# Mutations in a minibinder against general stress protein 13

The target is general stress protein 13 from Bacillales.

Target sequence: MSEYKVGDVVTGKVTGIQAYGAFVALDEHTQGLVHISEITHGFVKDIHDFLELEQEVKVRILDIDSEANKISLSIRATEENNHTTSKRNQHAMMEKKIMVSIH

Starting binder sequence: LLSKKEKRRLKRATKRVFRLALRRLRREFRDENLSKEEKINYITNYILGYLMGANKRPSENSPYYNEKFREVERLARELAEKEFQ

Predicted starting complex, target first:
Amino acid sequence: MSEYKVGDVVTGKVTGIQAYGAFVALDEHTQGLVHISEITHGFVKDIHDFLELEQEVKVRILDIDSEANKISLSIRATEENNHTTSKRNQHAMMEKKIMVSIH
Amino acid sequence: LLSKKEKRRLKRATKRVFRLALRRLRREFRDENLSKEEKINYITNYILGYLMGANKRPSENSPYYNEKFREVERLARELAEKEFQ
């Protein structure tokens, strides 16, 4: 529902795949984007190598921008046994927030 | 649709995100033997996702959005091609 919070890990469904990322529905009314850098720890040549439409995926909510109606998601951040992942996800969030003023 | 002023703003935004994308590529994939084309594609899509992907779904495209998308894509690819000559 509309009570999602940054840091939540939820299961969503892939509803769209573009070269730059994957759209994931969290429920009937809420959708976010998994940026290409947030698909996995490894290099992503083609998102279709990792995801397909209607696939259920665990995602962590990285940022919620209510003004833009935009939710930024990460599949990469849900990989529990990677200490480096937590650092990199935090860094990605900082980079995004720095660049928000460009829009 | 895009004015000269808007194109200049897009160019500046693209250059800023390019630096972030380049840092991410170098930091995270230092030990990877990536081809030139793989690097260019990653950088281009990183920038597109950052600047364009969060604001619009493809099914909700408008001529203005499409023009912005193509301009960002063109600029991003140009920067990446120069970097990885």

All structures and binding outcomes here are computational estimates, and none has been measured.

## R9F/G49E

Binder R9, in helix 1, has no steady target contact, while G49, in helix 2, grazes target Y20, L33 and H35. Predicted binding is greatly reduced, and the starting design is kept. The mutant cannot be placed reliably on the target. Glutamate may be too bulky for the space beside the glycine, though this pair cannot separate the two mutations.

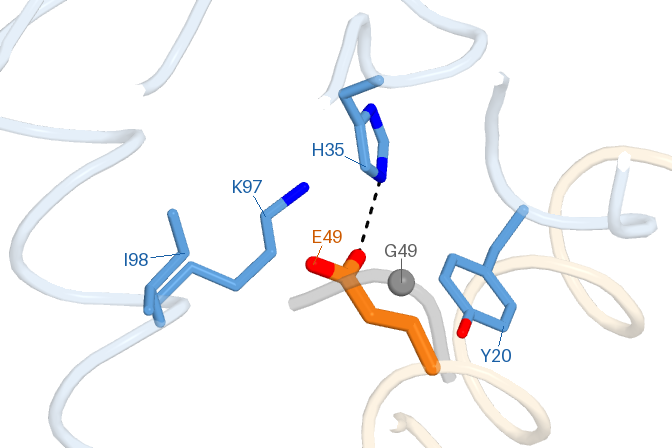
G49E with target Y20, H35, K97 and I98, showing the old side chain in gray, the new one in orange and target residues in blue. Here and below, any dashes link polar atoms that lie close in one sampled model; the text goes by what most predictions agree on, which may be fewer bonds.

## A54P/R70K

Binder loop residue A54 rests against target K70, and the binder's own R70, in helix 3, makes no lasting contact. Predicted binding is essentially unchanged, so neither mutation is kept. The pose shifts, the proline meets target F23, and binder N55 gains hydrogen bonds to target Q31 and N69. The loop seems able to settle in more than one way.

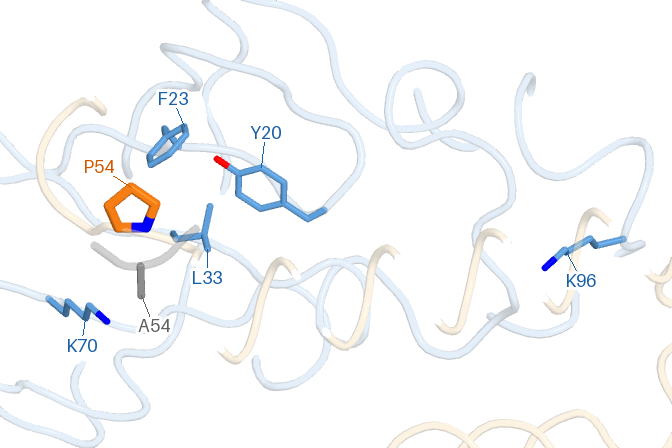
A54P with target Y20, F23, L33, K70 and K96.

## E28D/L51T

In helix 1, binder E28 forms salt bridges with target R76 and R88. L51, in helix 2, has no steady contact. The mutant leaves predicted binding about where it was and is set aside. Neither new residue engages the target, and the bridge from binder R24 to target E38 also disappears, suggesting that these charge pairs contribute little.

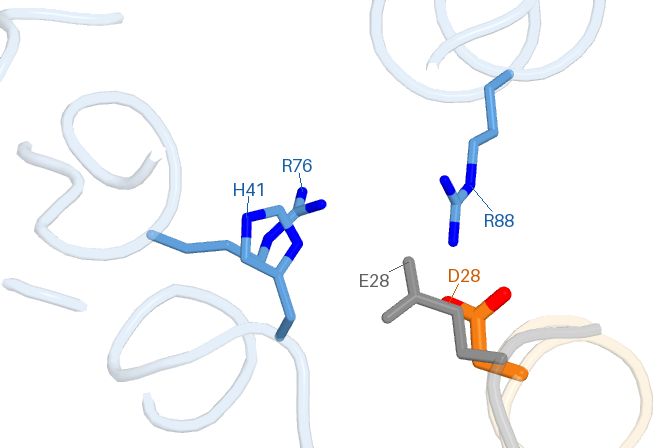
E28D with target H41, R76 and R88.

## N55S

Binder loop residue N55 has no consistent target contact in the starting design. With serine, predicted binding is much the same, and the mutation is not kept. S55 hydrogen-bonds through its backbone to target Q31 and also to the backbone of target N69 and I71, while binder A54 leaves target K70. The gains and the loss may cancel.

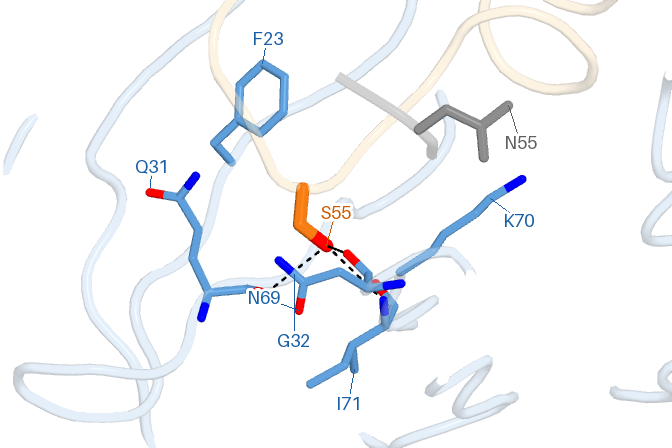
N55S with target F23, Q31, G32, N69, K70 and I71, the old binder superimposed on the new pose.

## F29Y/E38I

Binder F29, in a loop, lies against target G42 and F43, and binder E38, in helix 2, also touches F43. There is no appreciable change in predicted binding, and the starting design stays. Although the pose shifts, tyrosine keeps both contacts and isoleucine meets target F43 and K45. This patch appears to accept other side chains with nonpolar surface.

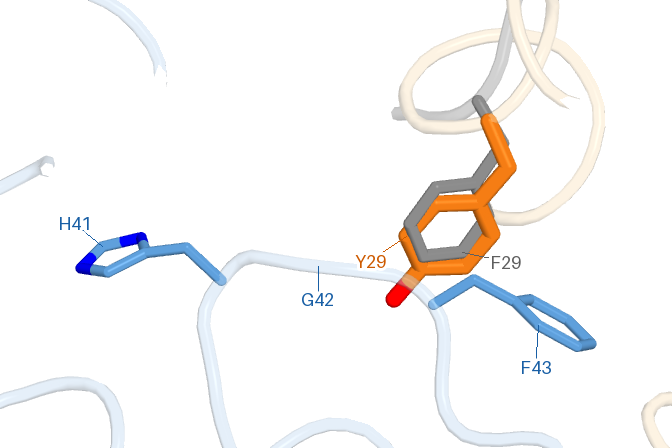
F29Y with target H41, G42 and F43.

## G49S

Binder G49, which lightly touches target Y20, L33 and H35, now changes alone. Predicted binding is sharply reduced, and the mutant is dropped. No dependable pose emerges. Since serine is small, helix 2 probably approaches the target too closely here for a side chain, which could also explain the R9F/G49E result.

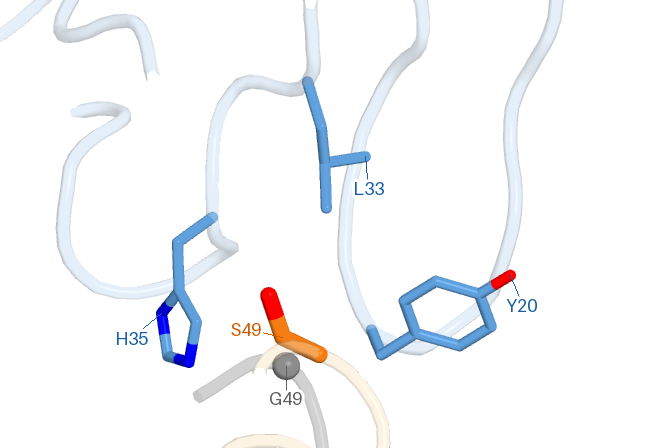
G49S with target Y20, L33 and H35.

## E28D

This mutant shortens only binder E28, the partner of target R76 and R88. Predicted binding is effectively unchanged, and glutamate stays. The pose shifts, aspartate holds neither arginine, and binder R24 again loses target E38. These salt bridges look dispensable, perhaps because water competes well for such charges.

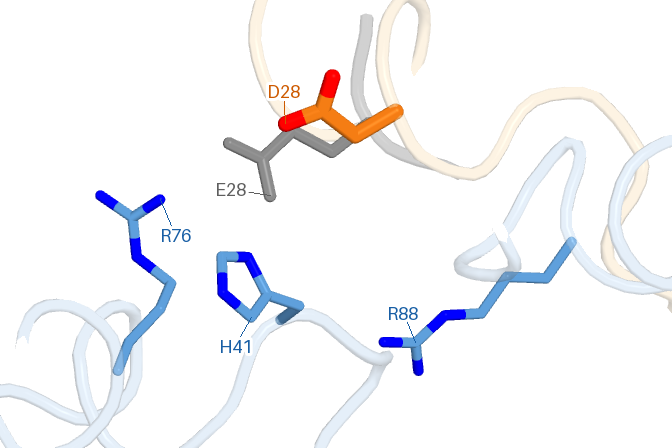
E28D with target H41, R76 and R88.

## A54D

Aspartate replaces binder A54, which sits against target K70. Predicted binding holds level, so the mutation is not adopted. D54 only brushes target F23 and forms no salt bridge with the lysine. Placing an acid near a positive charge apparently offers little unless the two actually pair.

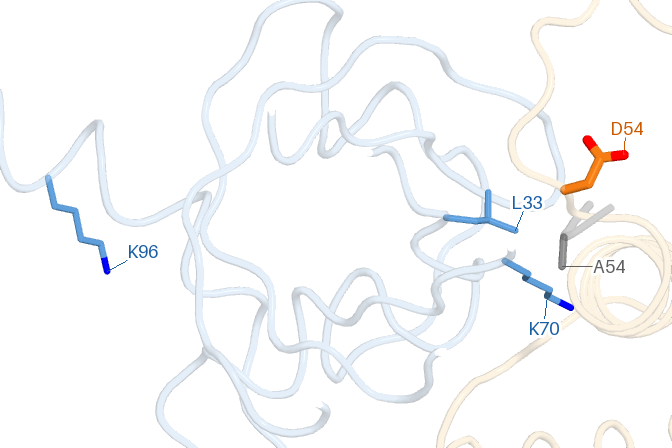
A54D with target L33, K70 and K96.

## R27K

Binder R27, in helix 1, makes only glancing contact with target H91. The swap leaves predicted binding about the same and is not kept. Lysine finds no steady partner. Elsewhere, the backbone of binder Y50 gains a hydrogen bond to target K70, and binder R24 loses its salt bridge. Position 27 seems peripheral.

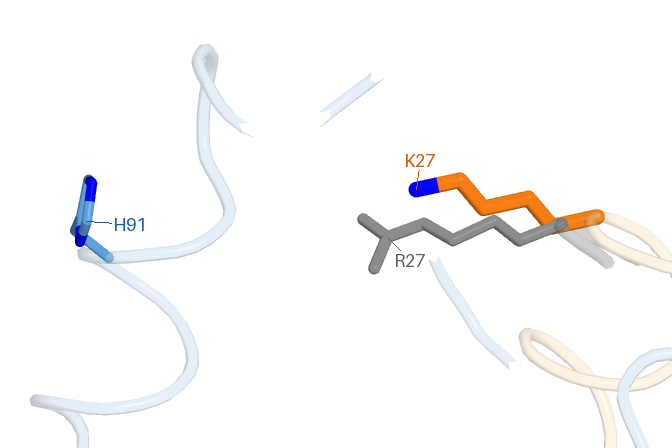
R27K with target H91.

## F69R

Binder F69, in helix 3, packs against the ring of target Y20. Predicted binding is reduced, and phenylalanine stays. Arginine still lies against Y20 and adds a hydrogen bond to target Q18, while binder R24 gains a salt bridge to target E95. These polar additions probably do not make up for losing the contact between two aromatic rings.

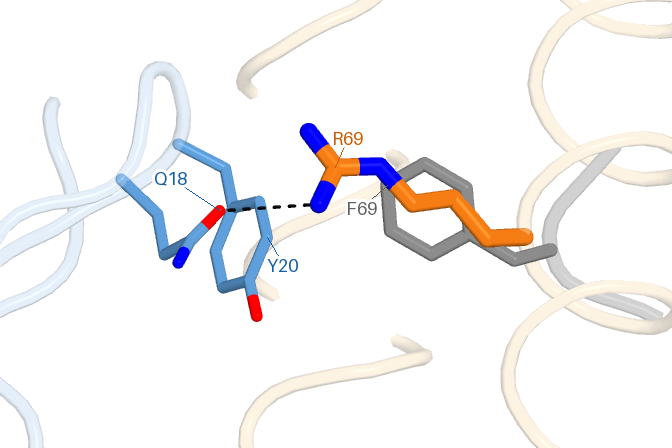
F69R with target Q18 and Y20.

## Y46Q

In helix 2, binder Y46 lies against target H35 and S37, and its backbone hydrogen-bonds to H35. Glutamine brings a large reduction in predicted binding and is discarded. The model finds no convincing placement for the mutant. Glutamine could in principle make the same backbone bond, so the missing ring is the likelier cause.

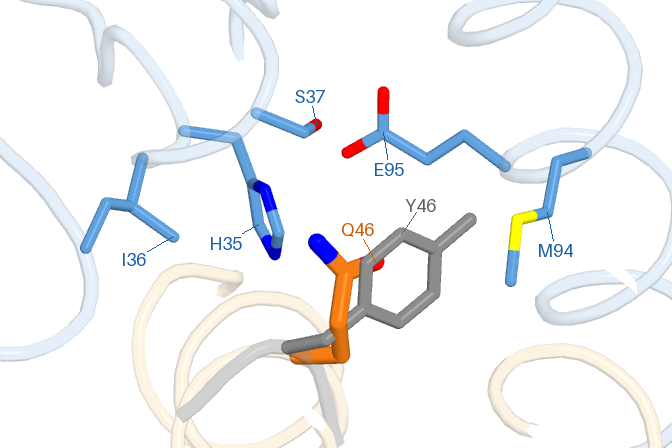
Y46Q with target H35, I36, S37, M94 and E95.

## L34M/R57Q

Both binder residues are in loops, L34 against target F43 and R57 against target F23. Predicted binding is reduced, leaving the starting design as the best design so far. In a shifted pose, methionine keeps F43, and glutamine keeps F23 while adding hydrogen bonds to target T15 and Q31. The contacts do not explain the decline, and either mutation could be responsible.

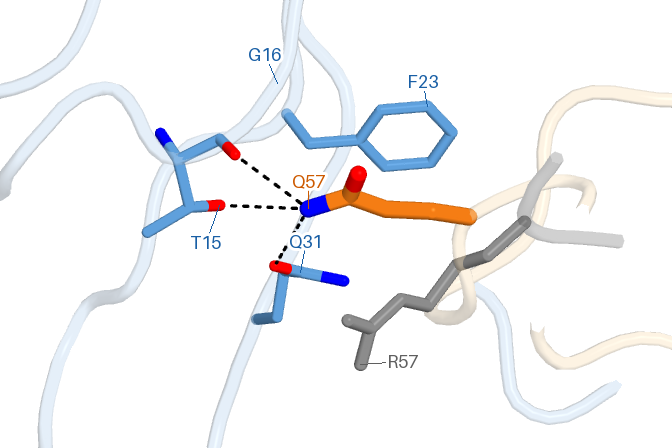
R57Q with target T15, G16, F23 and Q31.

## E38R

This mutation reverses the charge of binder E38, which rests on target F43. Predicted binding is strongly reduced, and the mutant is rejected. Its position on the target is uncertain. Isoleucine was tolerated here alongside F29Y, so losing the acid is an unlikely explanation. More plausibly, a long, positive side chain sits poorly beside target K45.

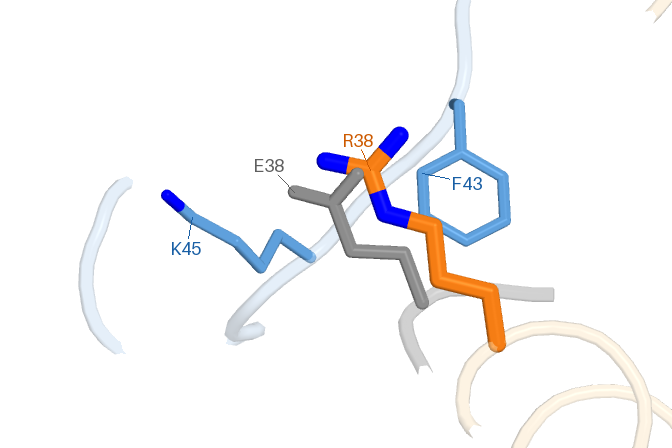
E38R with target F43 and K45.

## A54S/K56N

In the loop after helix 2, binder A54 contacts target K70, and K56 just reaches target F23. Predicted binding is improved, and this mutant becomes the best design so far, with both mutations carried forward.

The pose shifts. S54 skims target F23, L33, A68, N69 and K70, and N56 hydrogen-bonds to target N69. Between them, binder N55 now forms hydrogen bonds with target Q31, N69 and I71, while the backbone of binder Y50 bonds to target K70. The small polar residues may let the loop fit more closely along the target's strands, although neither mutation is tested alone.

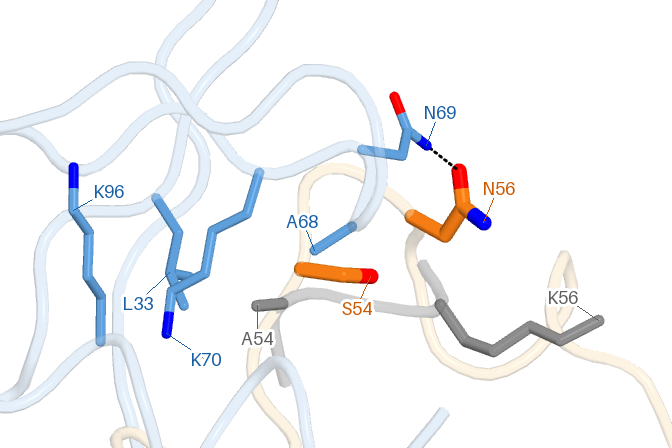
A54S/K56N with target L33, A68, N69, K70 and K96.

## F69L

On the A54S/K56N background, leucine replaces binder F69, the partner of target Y20. Predicted binding is greatly reduced, so the mutation is dropped. Leucine hardly reaches Y20, and new contacts to that tyrosine from binder L48 and Y65 do not compensate. Binder R57 also loses its contacts with target T15. With F69R, this suggests that reach and a flat surface matter more here than hydrophobicity alone.

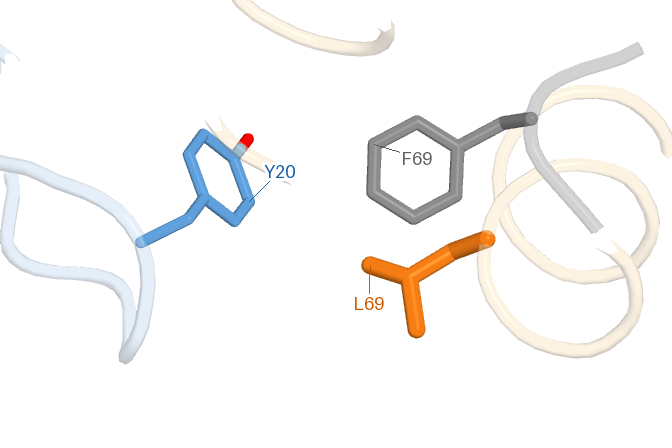
F69L with target Y20.

## Y50D/N55S

The backbone of binder Y50, in helix 2, hydrogen-bonds to target H35 and K70. Binder N55 both bonds with and packs against target Q31, N69 and I71, and touches K70. The pair reduces predicted binding, and A54S/K56N remains the best design so far. D50 keeps only the K70 bond, while S55 retains several hydrogen bonds but loses the packing. Either loss could contribute.

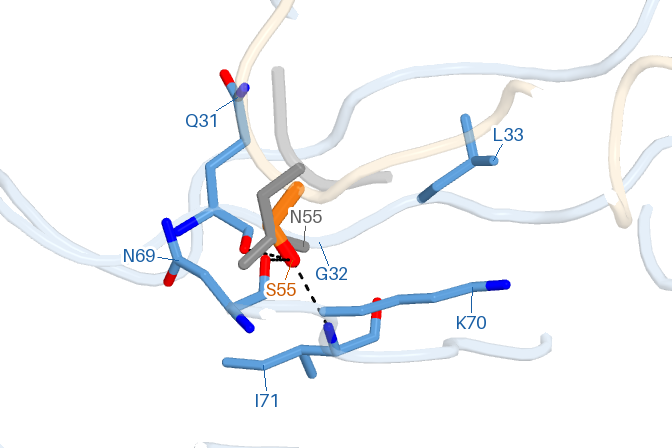
N55S with target Q31, G32, L33, N69, K70 and I71.

## R57K

Binder R57 now hydrogen-bonds to the side chain and backbone of target T15 and lies against T15 and F23. Predicted binding is improved, and R57K joins A54S/K56N in the best design so far. Lysine keeps the backbone bond and both packing contacts but gives up the bond to the threonine side chain. The contacts alone do not account for the gain, though a slimmer side chain with the same charge may fit more easily.

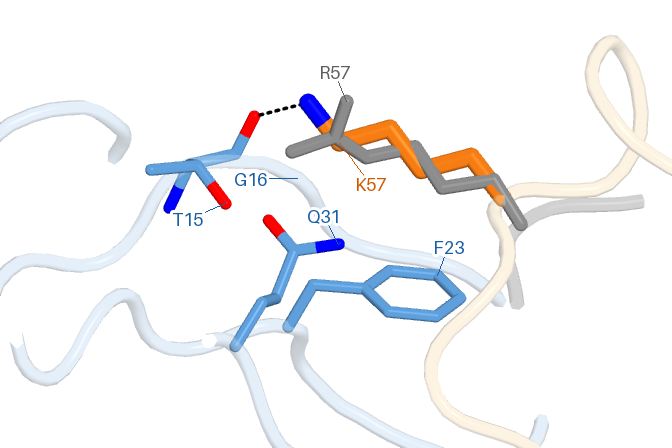
R57K with target T15, G16, F23 and Q31.

## N55S

Binder N55, nestled against target Q31, N69, K70 and I71, changes alone on the A54S/K56N/R57K background. Predicted binding is reduced, and asparagine is retained. Serine preserves most of the hydrogen bonds but packs only against N69, and binder K57 loses target F23. The same mutation was neutral in the starting design, where N55 had no steady contact. Its larger side chain probably matters only once the loop is seated.

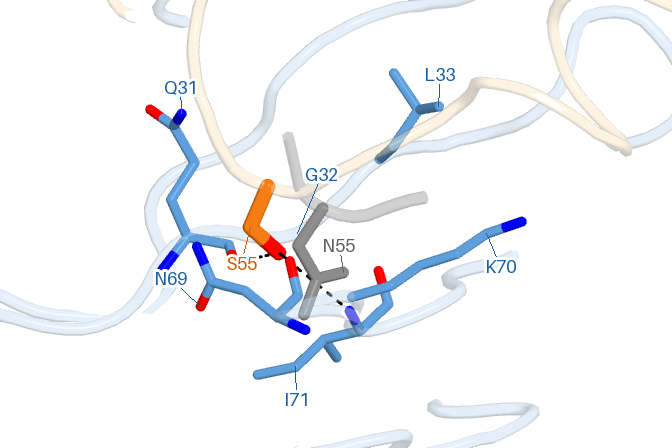
N55S with target Q31, G32, L33, N69, K70 and I71.

## The resulting design

The best design overall carries A54S/K56N/R57K. Its interface is modelled with confidence, and its predicted binding is greatly improved over the start.

Final binder sequence: LLSKKEKRRLKRATKRVFRLALRRLRREFRDENLSKEEKINYITNYILGYLMGSNNKPSENSPYYNEKFREVERLARELAEKEFQ

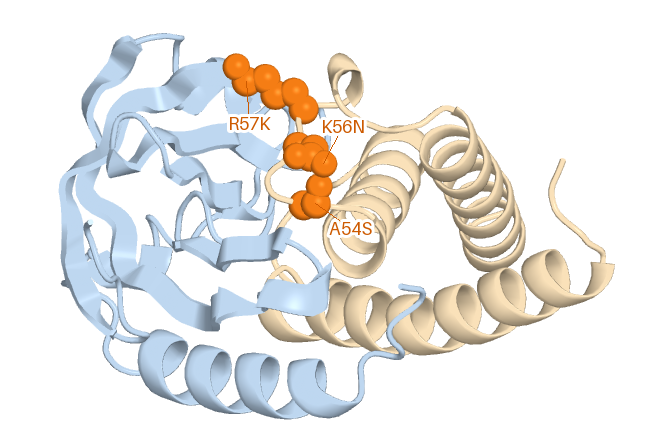
The whole final complex, with the target in pale blue, the binder in pale orange and side chains that differ from the start as orange spheres.

## What this target wants from a binder

The predictions favor a close approach of helix 2 to target Y20, L33 and H35, with glycine at binder position 49, an aromatic ring at 46 against target H35 and S37, and phenylalanine at 69 against target Y20. Adding even a small side chain at 49, or removing either ring, is disfavored.

Along target Q31 and N69 to I71, they favor a polar loop: serine at 54 and asparagine at 56, supported only as a pair, around an asparagine at 55 that both packs and hydrogen-bonds. Shortening that central residue in the seated loop lowers predicted binding. Lysine is preferred to arginine at 57, beside target T15 and F23.

Target F43 is covered by binder F29, E32, L34, E38 and Y42. This patch tolerates some variation, but arginine at 38, near target K45, is best avoided. The salt bridges from helix 1 appear optional, and extra hydrogen bonds do not by themselves improve predicted binding.